The target is UPF0235 protein A2Z35_02180 from Actinobacteria bacterium RBG_19FT_COMBO_36_27.

Target sequence: MKTENVKLIITPNSAVSGVYGTYKDRIKIKLNSIPEKGRANKELIKFISNKTGVPRKNIKIIAGEKSIYKEISINHDKDLDLTSKLLSD

Starting nanobody, numbered sequentially along the chain: QVQLQESGGGLVEAGGSLRLSCLGSGLTDDNYAIGWFRQAPGKEREFVASILMGYSNTNYADSVKGRFTISRDNAKNTVYLQMSSLKPEDTAVYYCAGDHILDWSVWGQGTQVTVSS

Structure prediction before any mutation:
Amino acid sequence: MKTENVKLIITPNSAVSGVYGTYKDRIKIKLNSIPEKGRANKELIKFISNKTGVPRKNIKIIAGEKSIYKEISINHDKDLDLTSKLLSD
Amino acid sequence: QVQLQESGGGLVEAGGSLRLSCLGSGLTDDNYAIGWFRQAPGKEREFVASILMGYSNTNYADSVKGRFTISRDNAKNTVYLQMSSLKPEDTAVYYCAGDHILDWSVWGQGTQVTVSS
Repeated sequence: MKTENVKLIITPNSAVSGVYGTYKDRIKIKLNSIPEKGRANKELIKFISNKTGVPRKNIKIIAGEKSIYKEISINHDKDLDLTSKLLSD
Repeated sequence: QVQLQESGGGLVEAGGSLRLSCLGSGLTDDNYAIGWFRQAPGKEREFVASILMGYSNTNYADSVKGRFTISRDNAKNTVYLQMSSLKPEDTAVYYCAGDHILDWSVWGQGTQVTVSS
């Protein structure tokens, strides 16, 4: 098991959840969710889990819970860099 | 700065295919997403597809998934939208847009696609 930390920029209210680029050292993710009461955060964890195959319980928001500038911790045993997985199909 | 120009629109029969092109200028790094949006008469503009300029990631609206393919040729500064199995409900003005620092802040002029039944 290893832990990867990933810095993100998060925008809710997108028609399609997905990765839309990078900005500085952050991955831009847009989410198909309304911006209320942690729904964007729940959708983010769901999106990362689906994209990477890592169980939701192993994905934590470790900084920026109430900010568009977030950092997540991913605890996994995958044989690849998850940053690269997020930036690919 | 970044400028985008669409081409390739036209009239096509249902079930047919069409390829749209988005020629970009000022695209000098891989931090951009380029996307296609469309707007039918009396409807709001809707997202169709997007591609990262330096990576393999693509995004598609459910309504076009499996029928449309977005691609790029970075040597030509061009993003393509290959549309197949076209339906009358795909009739719209198609816009190319850029997403970098600001969300979808650069837009082309649009190209009309009309699908006859």

Every structure and binding effect described here is computed rather than measured.

Step 1 assesses Asp99Ser; the binder is predicted to fall far short of the starting design. Asp99, in CDR3, forms salt bridges with target Lys28 and Lys30. With serine there, the complex has no reliable model, plausibly because a short, neutral side chain cannot balance the lysines' charge. The starting design remains the current lead.

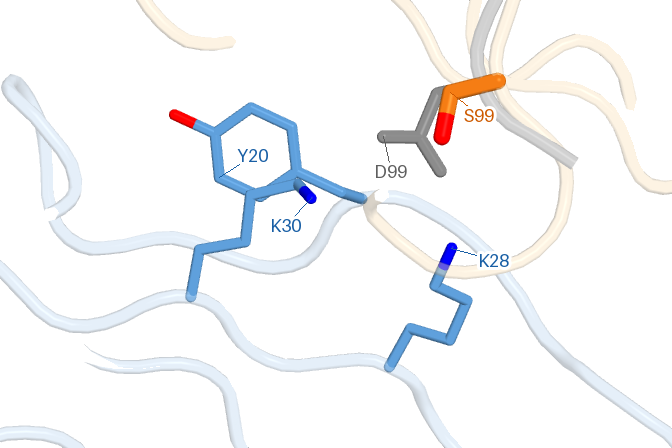
Asp99Ser laid onto the earlier pose near target Tyr20, Lys28 and Lys30, with the old side chain gray, the new one orange and target residues blue. Only one of the repeated predictions is pictured each time, with dashes for its possible hydrogen bonds; the text goes by what most predictions agree on, which may be fewer bonds.

In step 2, modelling Ser56Lys greatly destabilizes the complex. Ser56, in CDR2, hydrogen-bonds to the backbone of Asp89, the target's C-terminal residue. A lysine might seem suited to this acidic end, yet the variant's placement is uncertain, and the contacts do not show why. Serine stays.

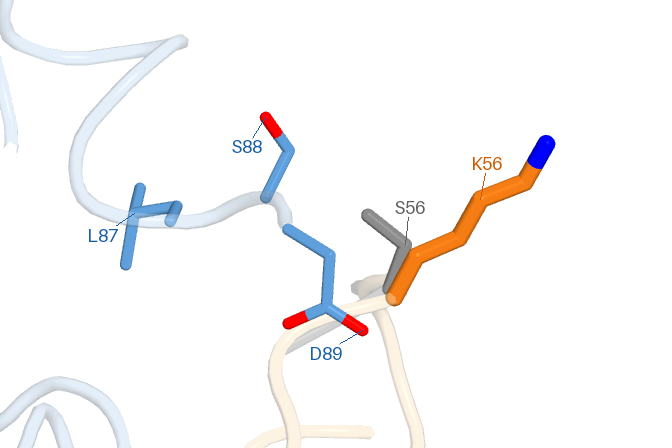
Ser56Lys near target Leu87, Ser88 and Asp89.

In step 3, Asn57Val seems to enhance predicted affinity. Asn57, in CDR2, hydrogen-bonds to the backbone of target Leu86, Leu87 and Ser88. Valine gives up those bonds and rests against target Val19, Leu87 and Ser88. Binder Ser56 gains a backbone-to-backbone hydrogen bond with target Asp89, while binder Leu52 loses touch with target Val19. Covering this partly hydrophobic patch is apparently worth more than the polar contacts surrendered. The variant becomes the current lead.

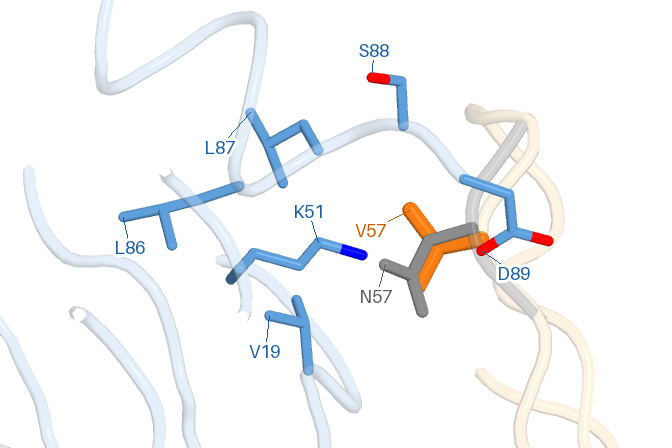
Asn57Val among target Val19, Lys51, Leu86, Leu87, Ser88 and Asp89.

In step 4, the computed effect of Tyr55Ile on binding, judged against the current lead, is a large reduction. Tyr55, in CDR2, lies against target Leu87, and the isoleucine variant cannot be placed with any certainty. Hydrophobicity alone seems insufficient here; the reach and flat face of the ring may matter. The edit is dropped.

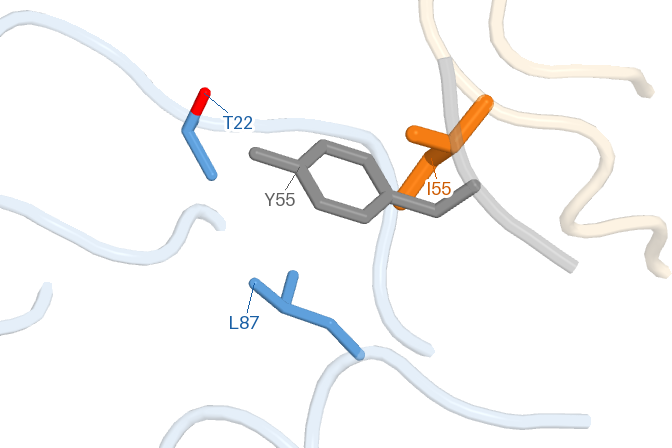
Tyr55Ile near target Thr22 and Leu87.

The Asp103Tyr variant of step 5 is predicted to bind much less strongly. Asp103, in CDR3, pairs with target Lys28 and Lys30, the same lysines that binder Asp99 engages. Tyrosine removes a negative charge and adds bulk, either of which could explain why no dependable complex emerges. Aspartate is retained.

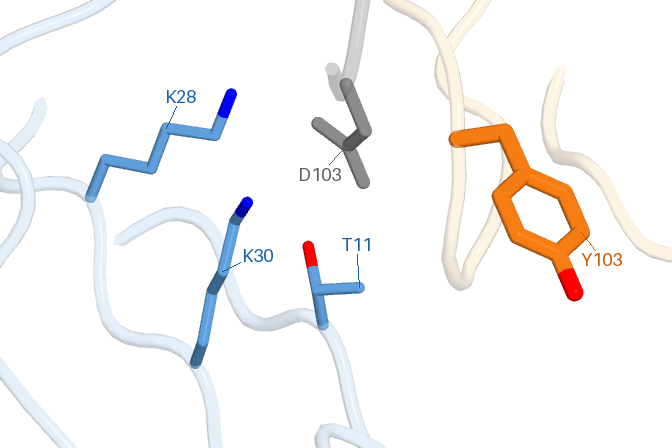
Asp103Tyr near target Thr11, Lys28 and Lys30.

In step 6, the Leu52Ala + Ser56Phe variant's modelled grip on the target is tighter than before. In CDR2, Leu52 rests on target Gly21, whereas alanine only grazes target Tyr20 and Gly21. Phe56 keeps the main-chain hydrogen bond to target Asp89. Elsewhere, binder Tyr55 gains a hydrogen bond to target Thr22, binder Trp104 meets target Lys30, and binder Asp103 trades its salt bridge with target Lys28 for a hydrogen bond to target Thr11. A smaller residue at 52 may let the loops settle differently, but the two edits cannot be credited separately. Both enter the current lead.

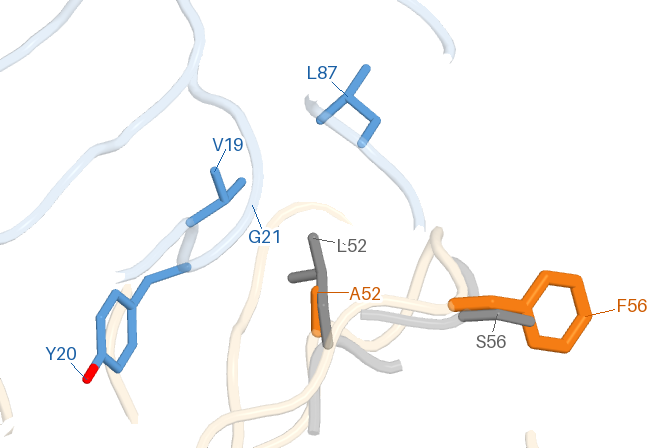
Leu52Ala + Ser56Phe with target Val19, Tyr20, Gly21 and Leu87.

Step 7 assesses Asp99Leu; in the prediction, the binder badly underperforms the current lead. Asp99 is now the CDR3 aspartate that bridges both target Lys28 and Lys30. Leucine branches at the same point but offers only hydrocarbon to these charges, which probably accounts for the lack of a well-defined complex. It is not adopted.

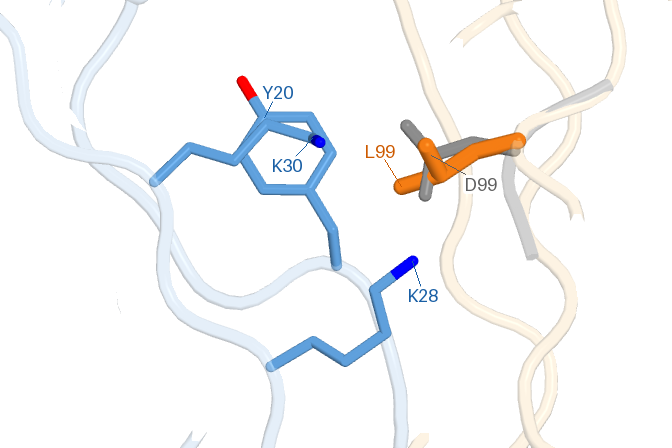
Asp99Leu laid onto the earlier pose near target Tyr20, Lys28 and Lys30.

When Tyr55Ala + Asp99Asn is modelled in step 8, the complex is strongly destabilized. Alanine removes the ring that touches target Thr22 and Leu87, along with the hydrogen bond to Thr22. Asparagine keeps the shape of Asp99 but cannot form its salt bridges with target Lys28 and Lys30. No trustworthy arrangement remains, and since each position has already proved sensitive alone, either edit could be responsible. Neither is kept.

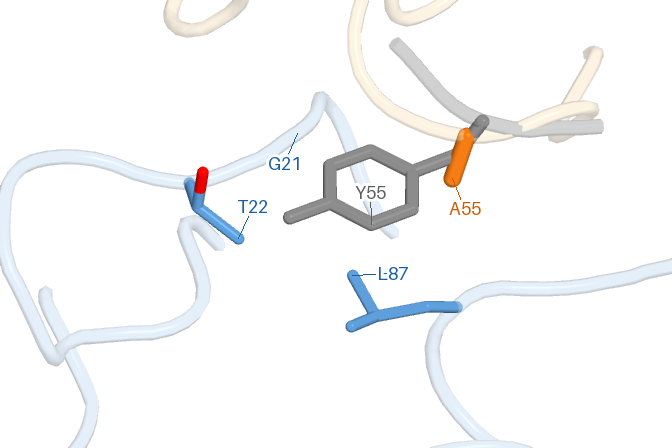
Tyr55Ala laid onto the earlier pose near target Gly21, Thr22 and Leu87.

In step 9, Phe56Pro + Ile101Phe appears to raise computed affinity. Pro56 preserves the backbone hydrogen bond with target Asp89 and adds contact with target Ser88. In CDR3, Ile101 touches target Tyr23, and phenylalanine extends this contact to target Ile9. Binder Asn31 now meets target Tyr23, and both Asn31 and binder Asp99 gain hydrogen bonds from their backbones to target Lys28. Binder Tyr55 loses its hydrogen bond to target Thr22, and binder Asp103 loses its bonds to target Thr11 and Lys30. Proline may stiffen CDR2 and the phenyl ring may cover more nonpolar surface, though their shares are unresolved. Both pass into the current lead.

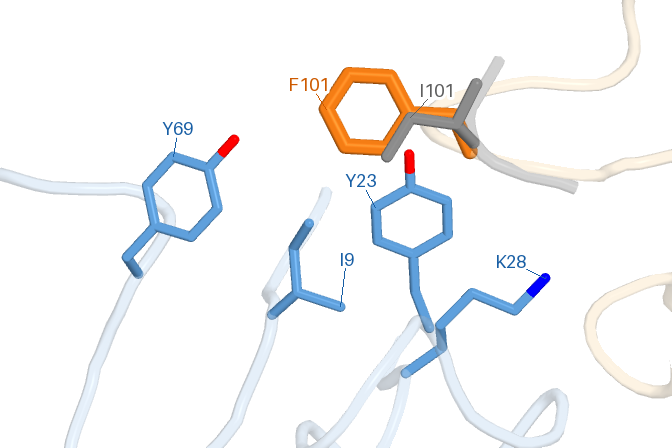
Ile101Phe with target Ile9, Tyr23, Lys28 and Tyr69.

In step 10, the predicted effect of Ala33Trp on binding is a steep reduction. Ala33, in CDR1, sits against target Tyr20, which binder Phe47, Ser50, Asn59 and Trp104 also surround. The variant yields no credible binding geometry, suggesting that an indole has no room in this crowded spot. Alanine stays.

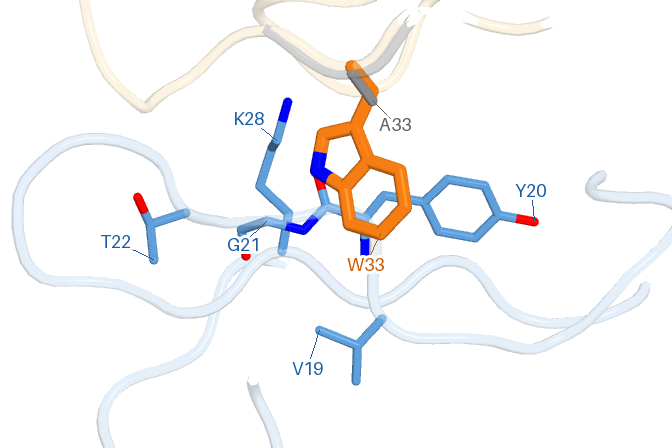
Ala33Trp laid onto the earlier pose near target Val19, Tyr20, Gly21, Thr22 and Lys28.

The Ser50Arg + Val57Ile variant of step 11 probably binds far less strongly, according to the computation. In CDR2, Ser50 touches target Tyr20, and Val57 touches target Val19, Leu87 and Ser88. Both edits enlarge side chains already in contact, and the binder's position becomes uncertain. Arginine is the more drastic change, but isoleucine is not tested alone, so the cause stays open. The current lead is unchanged.

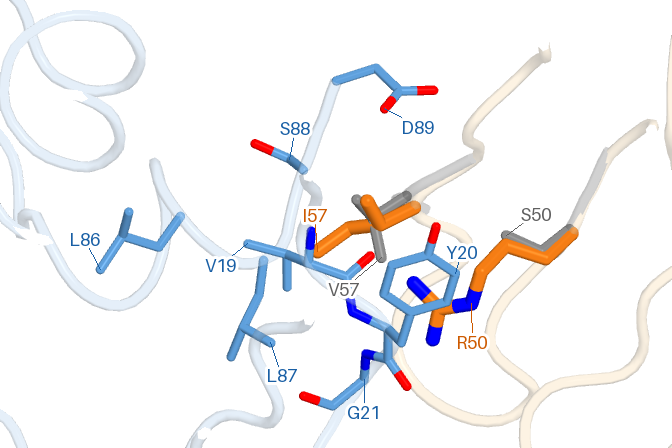
Ser50Arg + Val57Ile laid onto the earlier pose near target Val19, Tyr20, Leu87 and Ser88.

In step 12, the Pro56Gly + Asn59His variant's predicted grip is much looser than before. Pro56 contacts target Ser88 and Asp89, while Asn59, also in CDR2, hydrogen-bonds to the backbone of target Val19 and leans on target Tyr20. The new contacts cannot be read reliably. Glycine could loosen the loop, or histidine could misplace the hydrogen bond. Both edits are discarded.

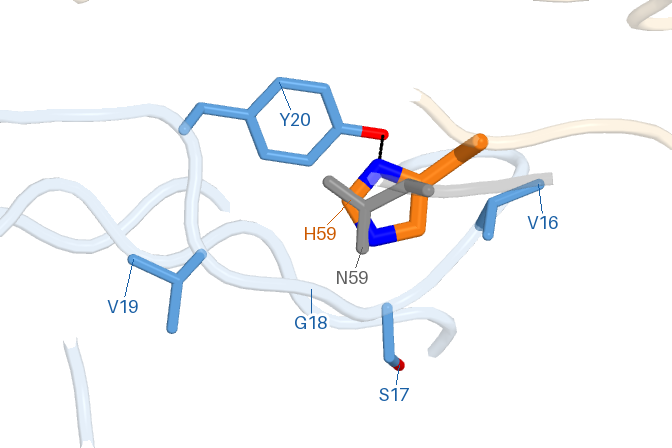
Asn59His near target Val16, Ser17, Gly18, Val19 and Tyr20.

Step 13 assesses Asn59Gly + Phe101Trp; the modelled binder performs far below the current lead. Glycine deletes the side chain that engages target Val19 and Tyr20, and tryptophan brings a larger ring to target Ile9 and Tyr23. The complex is left poorly defined. This fits a need for Asn59, although crowding at 101 could also explain it. Neither edit is carried forward.

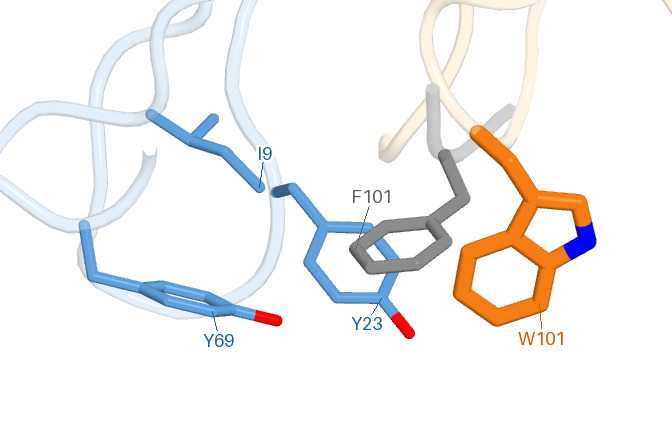
Phe101Trp laid onto the earlier pose near target Ile9, Tyr23 and Tyr69.

In step 14, modelling Ser50Gly sharply destabilizes the complex. The only contact Ser50 makes with the target is against Tyr20, yet without it no convincing structure is obtained. That contact hardly explains so large an effect; glycine may also make the base of CDR2 too flexible. Serine is retained.

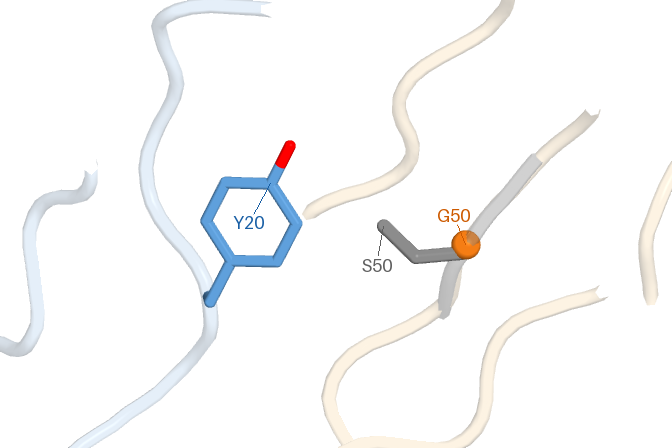
Ser50Gly laid onto the earlier pose beside target Tyr20.

In step 15, Asn31Gln seems to strengthen predicted binding. Asn31, in CDR1, hydrogen-bonds to target Thr22, touches target Tyr23 and bonds through its backbone to target Lys28. Glutamine keeps all of this, lies more fully against Thr22 and adds a hydrogen bond to the backbone of target Lys24, presumably because its extra methylene lets the amide reach farther. In CDR3, His100 now meets target Tyr23, and Asp103 touches target Thr11 and regains its salt bridge with target Lys30, while Leu102 loses a backbone hydrogen bond to that lysine. This variant becomes the current lead.

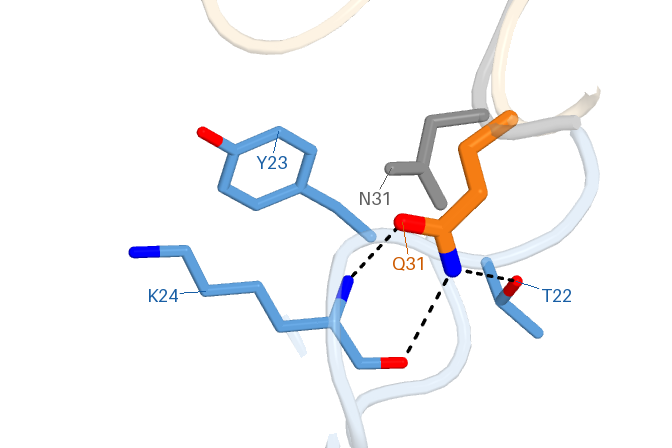
Asn31Gln with target Thr22, Tyr23 and Lys24.

In step 16, the modelled effect of Val57Arg on binding is a large reduction. Val57 at this point nestles against target Val19 and Ser88, and the arginine variant has no dependable placement. A long, charged side chain likely suits this compact, partly nonpolar site poorly, particularly with target Lys51 nearby. Valine stays.

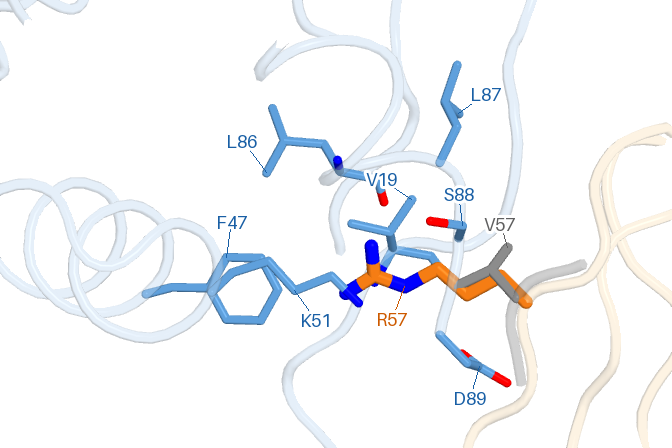
Val57Arg laid onto the earlier pose near target Val19, Lys51, Leu87 and Ser88.

The Asp99Glu variant of step 17 is expected to bind much more weakly. Asp99 forms salt bridges with target Lys28 and Lys30 and bonds through its backbone to Lys28. Glutamate preserves the charge, yet it too leaves the complex unresolved. Together with the serine and leucine results, this suggests that the site needs a carboxylate at aspartate's shorter reach. The edit is dropped.

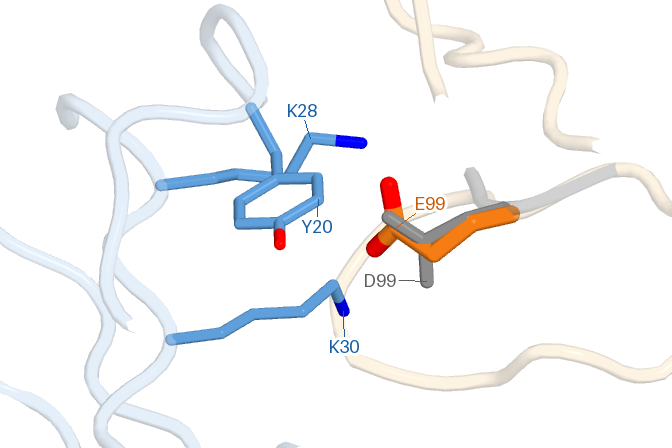
Asp99Glu laid onto the earlier pose near target Tyr20, Lys28 and Lys30.

The best design overall is the step 15 variant, which differs from the start by Asn31Gln + Leu52Ala + Ser56Pro + Asn57Val + Ile101Phe. Its interface is modelled with confidence, and its predicted binding is far better than that of the starting nanobody.

Final sequence: QVQLQESGGGLVEAGGSLRLSCLGSGLTDDQYAIGWFRQAPGKEREFVASIAMGYPVTNYADSVKGRFTISRDNAKNTVYLQMSSLKPEDTAVYYCAGDHFLDWSVWGQGTQVTVSS

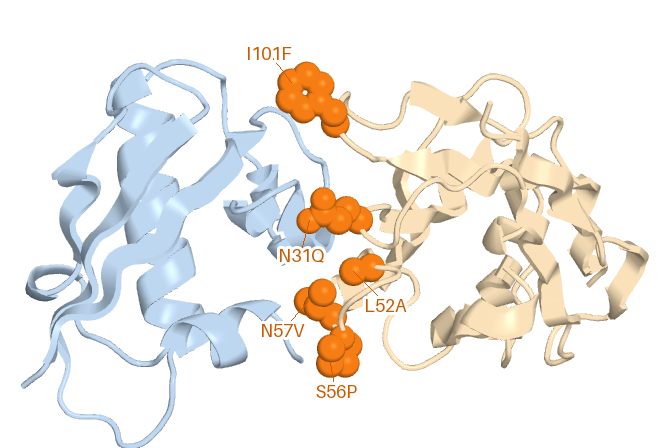
The whole final complex, with the target pale blue, the binder pale orange and the side chains that differ from the start as orange spheres.

Against this target, the predictions favor aspartates at binder positions 99 and 103, facing target Lys28 and Lys30. Around target Tyr20, they favor small side chains at 33 and 50, as in alanine and serine, alongside binder Phe47, Trp104 and Asn59, whose amide reaches the backbone of target Val19. Target Thr22, Tyr23 and Lys24 are best served by glutamine at 31, with binder His100 and Phe101 against Tyr23. At the target's C-terminal end, the preferred CDR2 has tyrosine at 55, a compact hydrophobic valine at 57, and Pro56 and Thr58 hydrogen-bonding to target Asp89. Support for Ala52, Pro56, Asn59 and Phe101 comes only from paired edits.

The predictions disfavor replacing Asp99, even with glutamate, putting bulky aromatics at 33 or 103, removing the ring at 55, using glycine at 50, and placing long, positively charged side chains at 56 or 57.